The target was G/U mismatch-specific DNA glycosylase from the Terrabacteria group.

Target sequence: MAIDLLRPDLKFLFCGYNPSLRSGATGCHYAHPGNRFWRVLHAAGITERLYKPEEDEALLEEGIGFTNLCSRPTRRADELTREEILAGSDALRATLERLKPQAVAYTGIGVYKWFRRTSKVGWDVQTEPAVVGVVDVVVPSPSGLNRMVFDELVEHYRVLAPFVR

Starting minibinder sequence: MTPEEKEALKRNAENFVLVALWYAEKAKTSAKKKKEMLKYARAFKKLFEKNNKQVDLSEHISILEKLIKEVEAL

This is the structural model for those sequences.
Amino acid sequence: MAIDLLRPDLKFLFCGYNPSLRSGATGCHYAHPGNRFWRVLHAAGITERLYKPEEDEALLEEGIGFTNLCSRPTRRADELTREEILAGSDALRATLERLKPQAVAYTGIGVYKWFRRTSKVGWDVQTEPAVVGVVDVVVPSPSGLNRMVFDELVEHYRVLAPFVR
Amino acid sequence: MTPEEKEALKRNAENFVLVALWYAEKAKTSAKKKKEMLKYARAFKKLFEKNNKQVDLSEHISILEKLIKEVEAL
């Protein structure tokens, strides 16, 4: 099971839908070989080098955390029930209210749509925070199933660069 | 409002100013980024003005006003 990587005083927190099957099996976030997350982080300047999924705990020491809307690993996010997603959204809000990271990066529009219970969500910085003191940023899914060109994906993640410092 | 909540609002404002600065720099070479910068900075300013009743955000508002004018002139 991929375990949430959380602490007080996070610079920012990545929040996906739920772990992939590979992440569930290995315990590492974004562990599927087709996932572009780690390459994107390096290319966007968020990490100084290319990290491997096994190194996700090292990022927590750097103030970068990881969570998901739902904890159950699946092959596809559409396998999650509405009840799981709504319960996960309530739990995420409580986590954000408790830990108050500087920012949350939601790795997909759908994650944020469910969390905010709204159908209208754009990319990048959100002007109305869900939790006061926490900046919400919506970035594209790093999944290999996302057809977005790599350089465009990287450009969206670059919006997170101010929070690394 | 608690001291922790006031500090959260100030931290939030500081982070939004950093975002606005990032967009303002990109706006120098991109009409798309200029449009986005103005949209975000105006929204951030409105949010800061609302919260200015609870915590002093006048410095952050002034920074956004200056940035908006500079980008509008591009």

All structures and binding outcomes here were predicted by computation, and none came from an assay.

The first design carried N12E in the binder's first helix, where Asn12 rested against target Gly133. Adding this swap was predicted to weaken binding, so the starting sequence remained the working design. The variant could not be placed reliably on the target, but a longer, negatively charged side chain may have fitted poorly so close to the loop backbone.

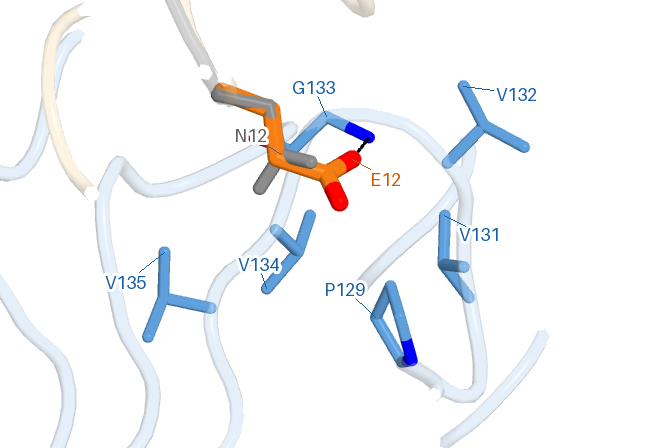
N12E beside target Pro129 and Val131 to Val135, with the old side chain in gray, the new one in orange and target residues in blue. Only one of the repeated predictions is pictured each time, with dashes for its possible hydrogen bonds; a bond that most other predictions lack is treated as absent in the text.

N15V, one turn along the helix, replaced an asparagine that lay against target Phe163. The mutant's predicted binding was diminished, and the swap was dropped. No dependable model of the complex emerged. Valine branches close to the backbone and has no polar group, and either feature could have hurt here.

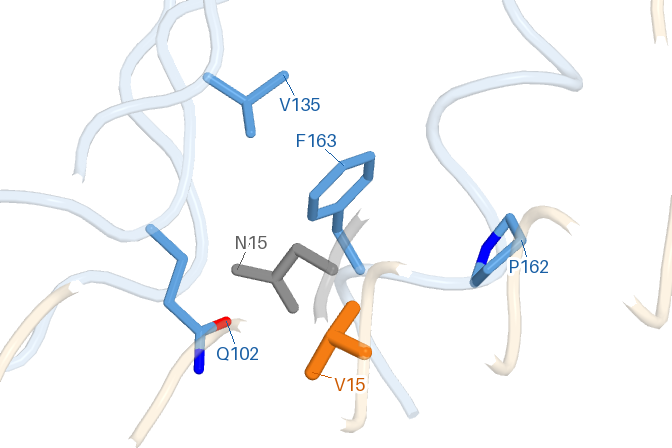
N15V with target Gln102, Val135, Pro162 and Phe163.

A8G+Y40S+F44I involved two helices. In the first, Ala8 grazed target Lys100, Val132 and Gly133. In the second, Tyr40 and Phe44 both covered target Val125 and Thr127, and Tyr40 also hydrogen-bonded to the backbone of target Trp123. Grafting these swaps onto the working design loosened its modelled grip, and they were discarded. The binding geometry was left uncertain. Losing aromatic cover was a plausible cause, although glycine could also have destabilized the first helix.

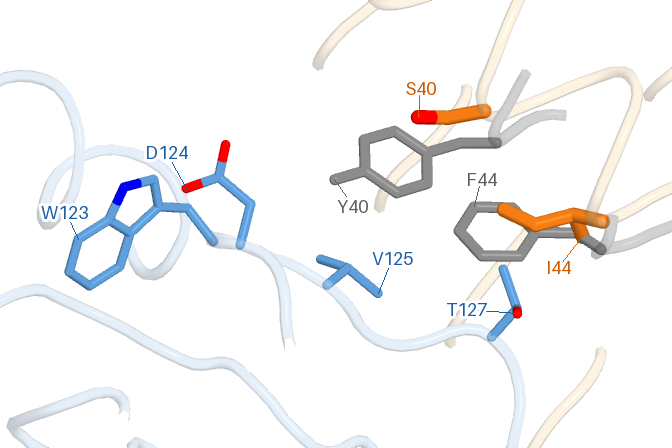
Y40S+F44I with target Trp123, Asp124, Val125 and Thr127.

W22Q changed a first-helix tryptophan that lay across Arg158, Val159 and Pro162 on a target helix. It pushed predicted binding sharply downward and was not kept. The new contacts could not be established, but glutamine probably lacked the broad nonpolar face needed to cover this patch.

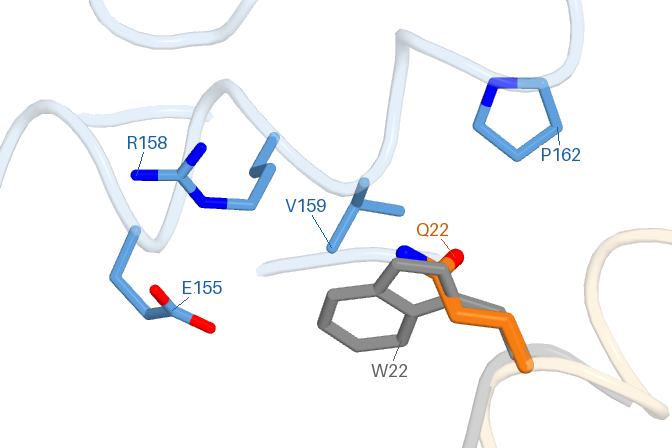
W22Q with target Glu155, Arg158, Val159 and Pro162.

W22Y put a different aromatic residue in place of the same tryptophan. In this variant, computed recognition of the target was poorer than in the working design, so binder Trp22 stayed. Again there was no trustworthy placement. The milder penalty than with glutamine suggested that a single ring replaced part of what the larger indole supplied.

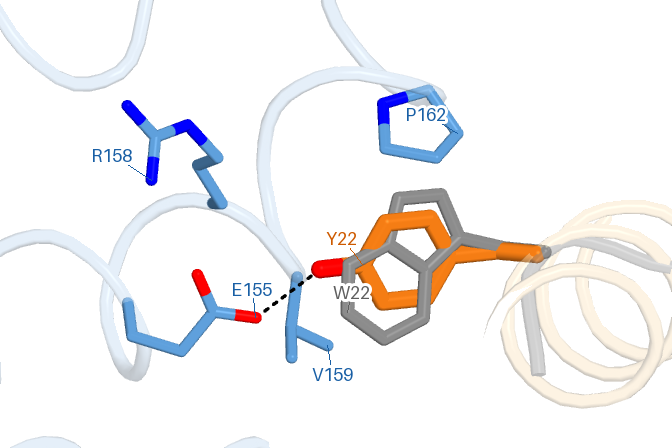
W22Y with target Glu155, Arg158, Val159 and Pro162.

N15S+L18H altered binder Asn15, which met target Phe163, and binder Leu18, which only brushed target Pro162. Adding the pair was predicted to tighten binding, and this became the working design. His18 settled against Pro162 and hydrogen-bonded to its backbone, while Ser15 made only light contact with target Val135 and Phe163. Binder Arg11 also gained contact with target Lys100. Either the new bond or the smaller residue at position 15 could have helped, and this design did not separate them.

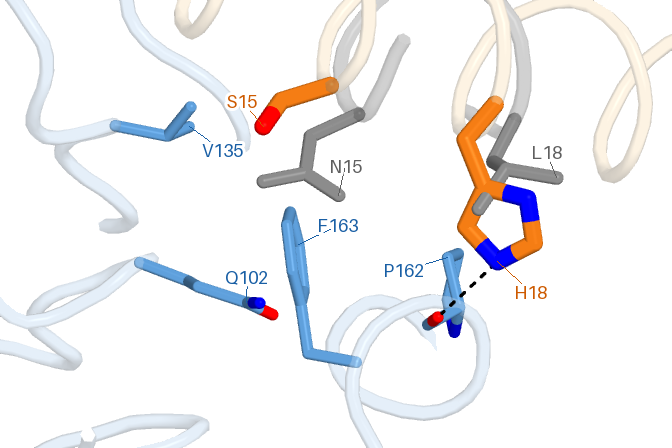
N15S+L18H with target Gln102, Val135, Pro162 and Phe163.

S15N returned asparagine to the site where serine skimmed target Val135 and Phe163. The mutant's predicted binding was greatly diminished, so serine stayed. Asn15 hydrogen-bonded to target Gln102 and pressed on Phe163, but binder Ala8, Trp22 and Phe44 lost their contacts with target Val132, Arg158 and Thr127, respectively. In this background, making room for asparagine apparently shifted the binder at the expense of packing elsewhere.

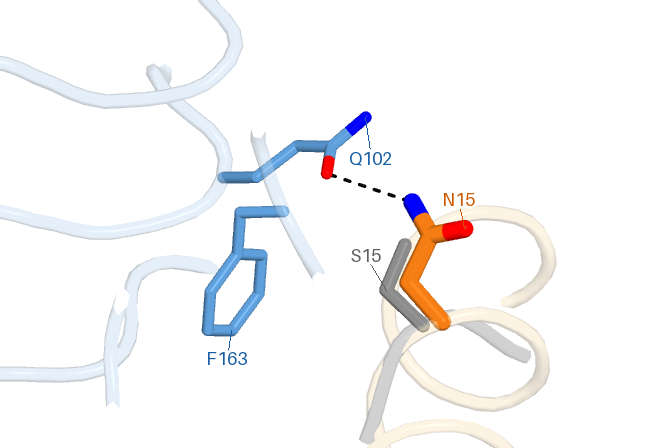
S15N with target Gln102 and Phe163, the old binder laid onto the new pose.

A43Q replaced a second-helix alanine that sat against target Thr127. Grafting it onto the working design loosened the modelled grip considerably, and it was rejected. Gln43 hardly reached Thr127, and binder Arg11 lost both its hydrogen bond to the backbone of target Lys100 and its packing with that residue and target Gln102. The longer side chain may have displaced the binder where alanine had allowed a close approach.

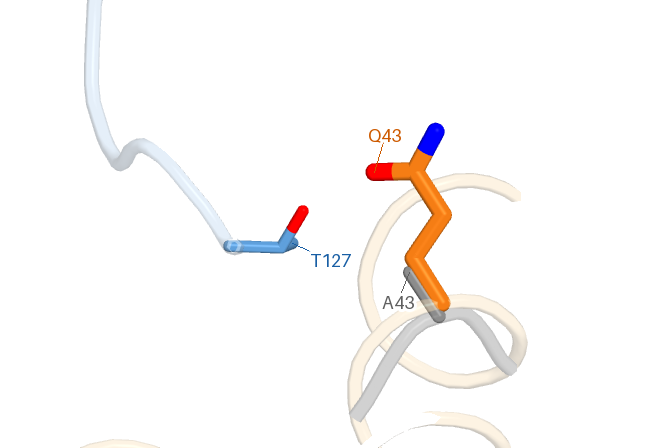
A43Q with target Thr127.

H18K+W22Y+E70D came next. Binder His18 had packed and hydrogen-bonded at target Pro162, and binder Trp22 had covered target Arg158, Ala161 and Pro162. Glu70, in the binder's third helix, had no persistent partner. Together the swaps pushed predicted binding downward and were set aside. Lys18 hydrogen-bonded to the backbone of target Arg165 and Tyr22 to target Glu155, while Asp70 stayed unengaged. Binder Ser15 gained a bond to target Gln102 and contact with target Phe163, binder Ala8 moved from target Val132 to Lys100, and binder Arg11 stopped packing against Lys100 and Gln102. The new polar contacts seemingly did not repay the lost packing, in keeping with the result for W22Y alone.

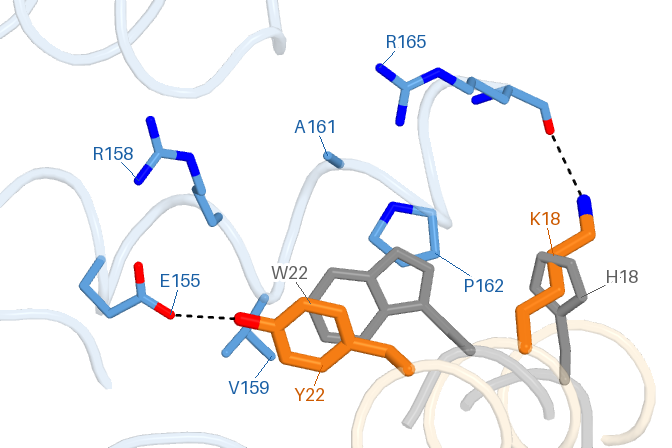
H18K+W22Y with target Glu155, Arg158, Pro162 and Arg165.

In L9A+S15N+N51W, the binder's old Leu9 had leaned on target Val132, its Ser15 had skimmed target Val135 and Phe163, and its Asn51, in the second helix, had made no lasting contact. Computed recognition of the target was greatly improved, and this variant became the working design. Trp51 lay against target Pro129 and Val132, Ala9 only grazed Val132, and Asn15 met Phe163. Binder Asn12 gained contact with Pro129, while binder Phe16 left target Val125. The indole's cover of the nonpolar loop was a likely source of the gain, perhaps with room made by Ala9. Neither swap was tested alone, but S15N by itself had been harmful.

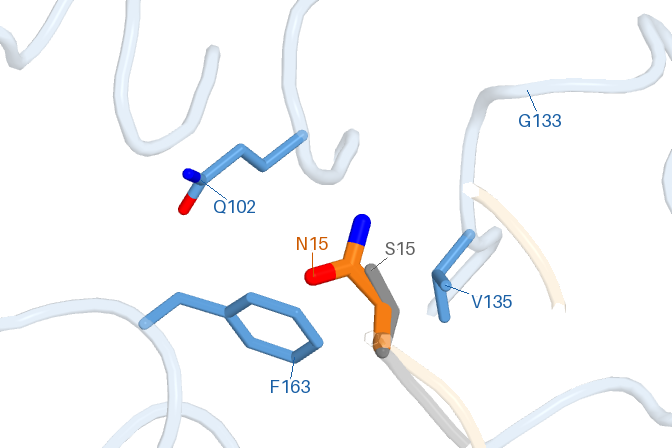
S15N with target Gln102, Gly133, Val135 and Phe163.

N12Q+V19I enlarged two first-helix residues. Asn12 had touched target Pro129 and Gly133 and hydrogen-bonded to the latter's backbone, while Val19 had sat on target Val125 and Phe163. Adding the pair was expected to weaken binding, and it was not retained. Both new residues kept those contacts, with Gln12 adding a bond to the backbone of target Val134 and Ile19 reaching target Val135. Binder Asn15 and Phe44 also engaged target Gln102 and Gln126, respectively. However, binder Phe16, Trp22 and Trp51 lost their respective contacts with target Val135, Ala161 and Pro129. The extra bulk may have unseated these aromatic residues.

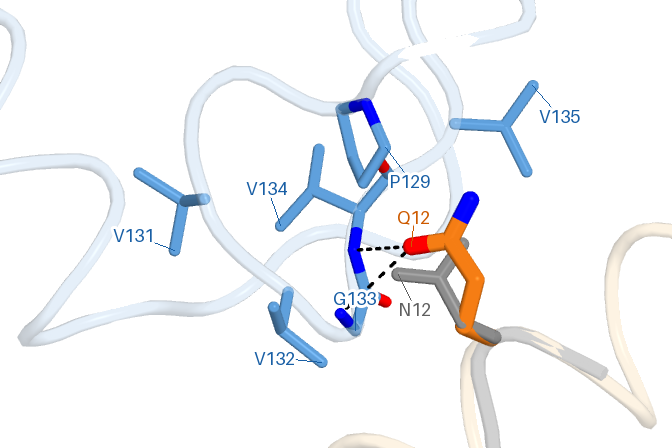
N12Q with target Pro129 and Val131 to Val135.

H18L restored leucine where the histidine by now only brushed target Pro162. The mutant's predicted binding was enhanced, making it the working design. Leu18 touched target Gln102 and Pro162 only lightly, but binder Asn15 gained a hydrogen bond to Gln102 and binder Phe16 reached target Thr127. Leucine's own contacts did not explain the gain, which may have come from its strong preference for helices or from better seating of its neighbours.

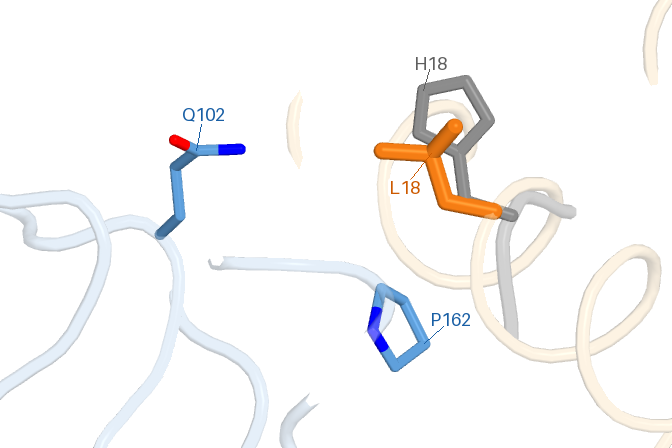
H18L with target Gln102 and Pro162.

F44S exchanged the ring lying over target Val125 and Thr127 for a small polar group. Grafting it onto the working design greatly loosened the modelled grip, so phenylalanine was kept. Ser44 retained only a glancing contact with Thr127 and was probably too short and polar to cover this part of the loop.

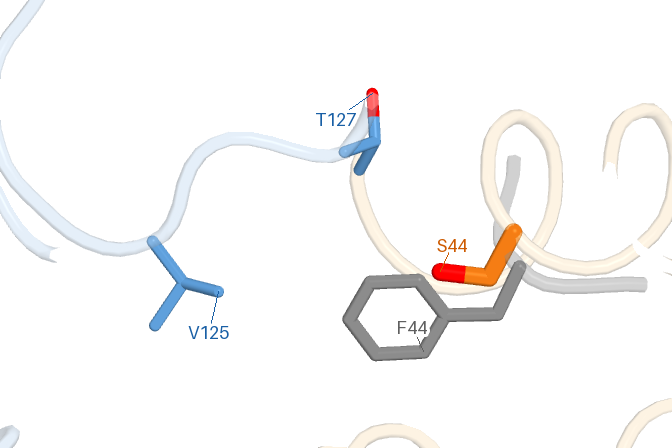
F44S with target Val125 and Thr127.

F16Y+F44L changed binder Phe16, which contacted target Thr127 and Val135, and binder Phe44, which contacted target Val125 and Thr127. The pair pushed predicted binding downward and was dropped. Tyr16 packed against Val125 and Val135, Leu44 held only Thr127, and binder Trp22 lost target Ala161. Reduced cover at position 44 would fit the other swaps there, though the added hydroxyl at position 16 could have contributed.

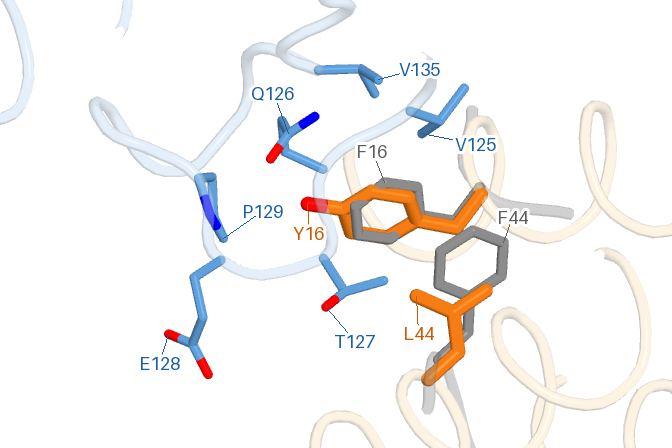
F16Y+F44L with target Val125 to Pro129 and Val135.

N12V+A43Y replaced binder Asn12, which touched target Pro129 and Gly133 and hydrogen-bonded to the target backbone at Gly133 and Val134, and binder Ala43, which abutted target Thr127. In this variant, computed recognition was far poorer than in the working design, and neither swap was kept. No reliable bound arrangement was found. Valine could not make the amide's hydrogen bonds, and tyrosine may have crowded the alanine's site, so either could have been responsible.

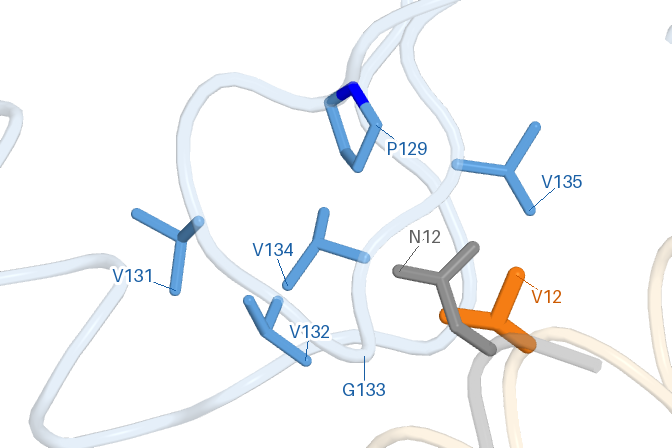
N12V with target Pro129 and Val131 to Val135.

R11Q+Y23W altered two lightly engaged first-helix residues, Arg11 near target Lys100 and Gly133, and Tyr23 near target Asp124 and Val159. Adding these swaps was predicted to make binding much weaker, and they were discarded. Gln11 had no stable contact, and Trp23 merely grazed target Arg158, Val159 and Pro162. Binder Ala8 gained Lys100, but binder Asn12, Asn15 and Phe16 lost their packing with target Pro129, Phe163 and Thr127, respectively. Changes at the rim had apparently disturbed the centre of the interface.

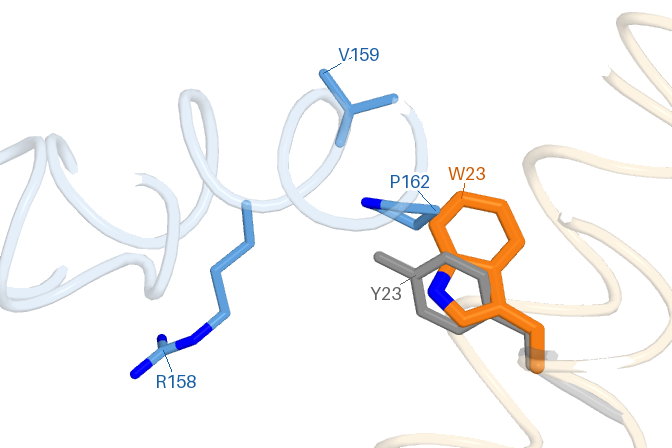
Y23W with target Arg158, Val159 and Pro162, the old binder laid onto the new pose.

F16G removed the side chain that lay against target Thr127 and Val135. The mutant's predicted binding was diminished, and the working design stood. Gly16 scarcely touched Val135, and binder Tyr40 lost Thr127, although binder Asn15 gained a hydrogen bond to the backbone of target Gln102. Glycine probably left a gap and made the helix more flexible.

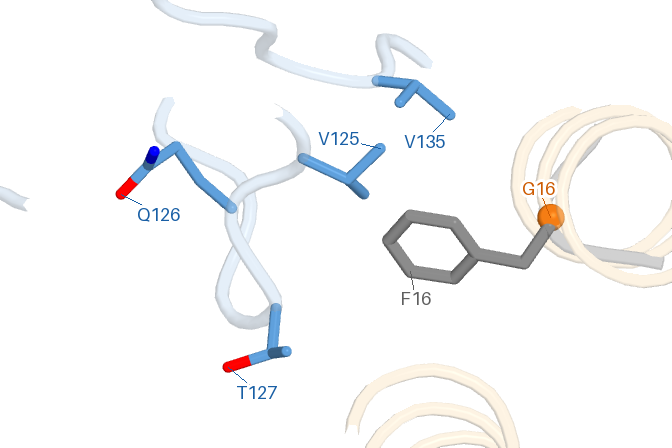
F16G with target Val125, Gln126, Thr127 and Val135.

The best design overall was the one produced by H18L. With positions 15 and 18 back at their starting residues, it differed from the start only by L9A+N51W, and its predicted binding was far better, with a confidently modelled interface.

Final sequence: MTPEEKEAAKRNAENFVLVALWYAEKAKTSAKKKKEMLKYARAFKKLFEKWNKQVDLSEHISILEKLIKEVEAL

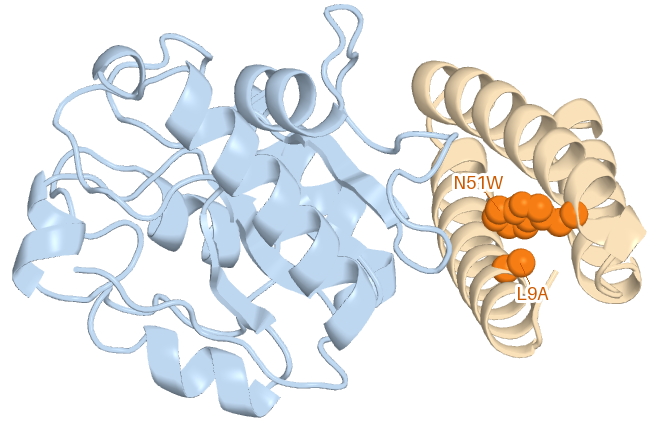
The whole final complex, with the target in pale blue, the binder in pale orange and the side chains that differ from the start as orange spheres.

The predictions favored broad nonpolar cover from the binder's first two helices. Binder Trp22 covered the target helix at Arg158, Val159, Ala161 and Pro162. Binder Phe16, Val19, Tyr40 and Phe44 shared the surface formed by target Val125, Thr127, Val135 and Phe163, and binder Trp51, introduced alongside Ala9, extended the cover to target Pro129 and Val132. Compact residues suited the close approaches: binder Asn12 bonded to the target backbone at Gly133 and Val134, while binder Ala8 and Ala43 fitted against target Val132 and Thr127. Position 15 depended on its background, with serine preferred in one setting and asparagine meeting target Gln102 and Phe163 in the best design.

The predictions disfavored shrinking the aromatics at binder positions 16, 22 and 44, enlarging position 43, and placing glutamate at 12 or valine at 15. Extra hydrogen bonds did not rescue designs that gave up aromatic packing elsewhere.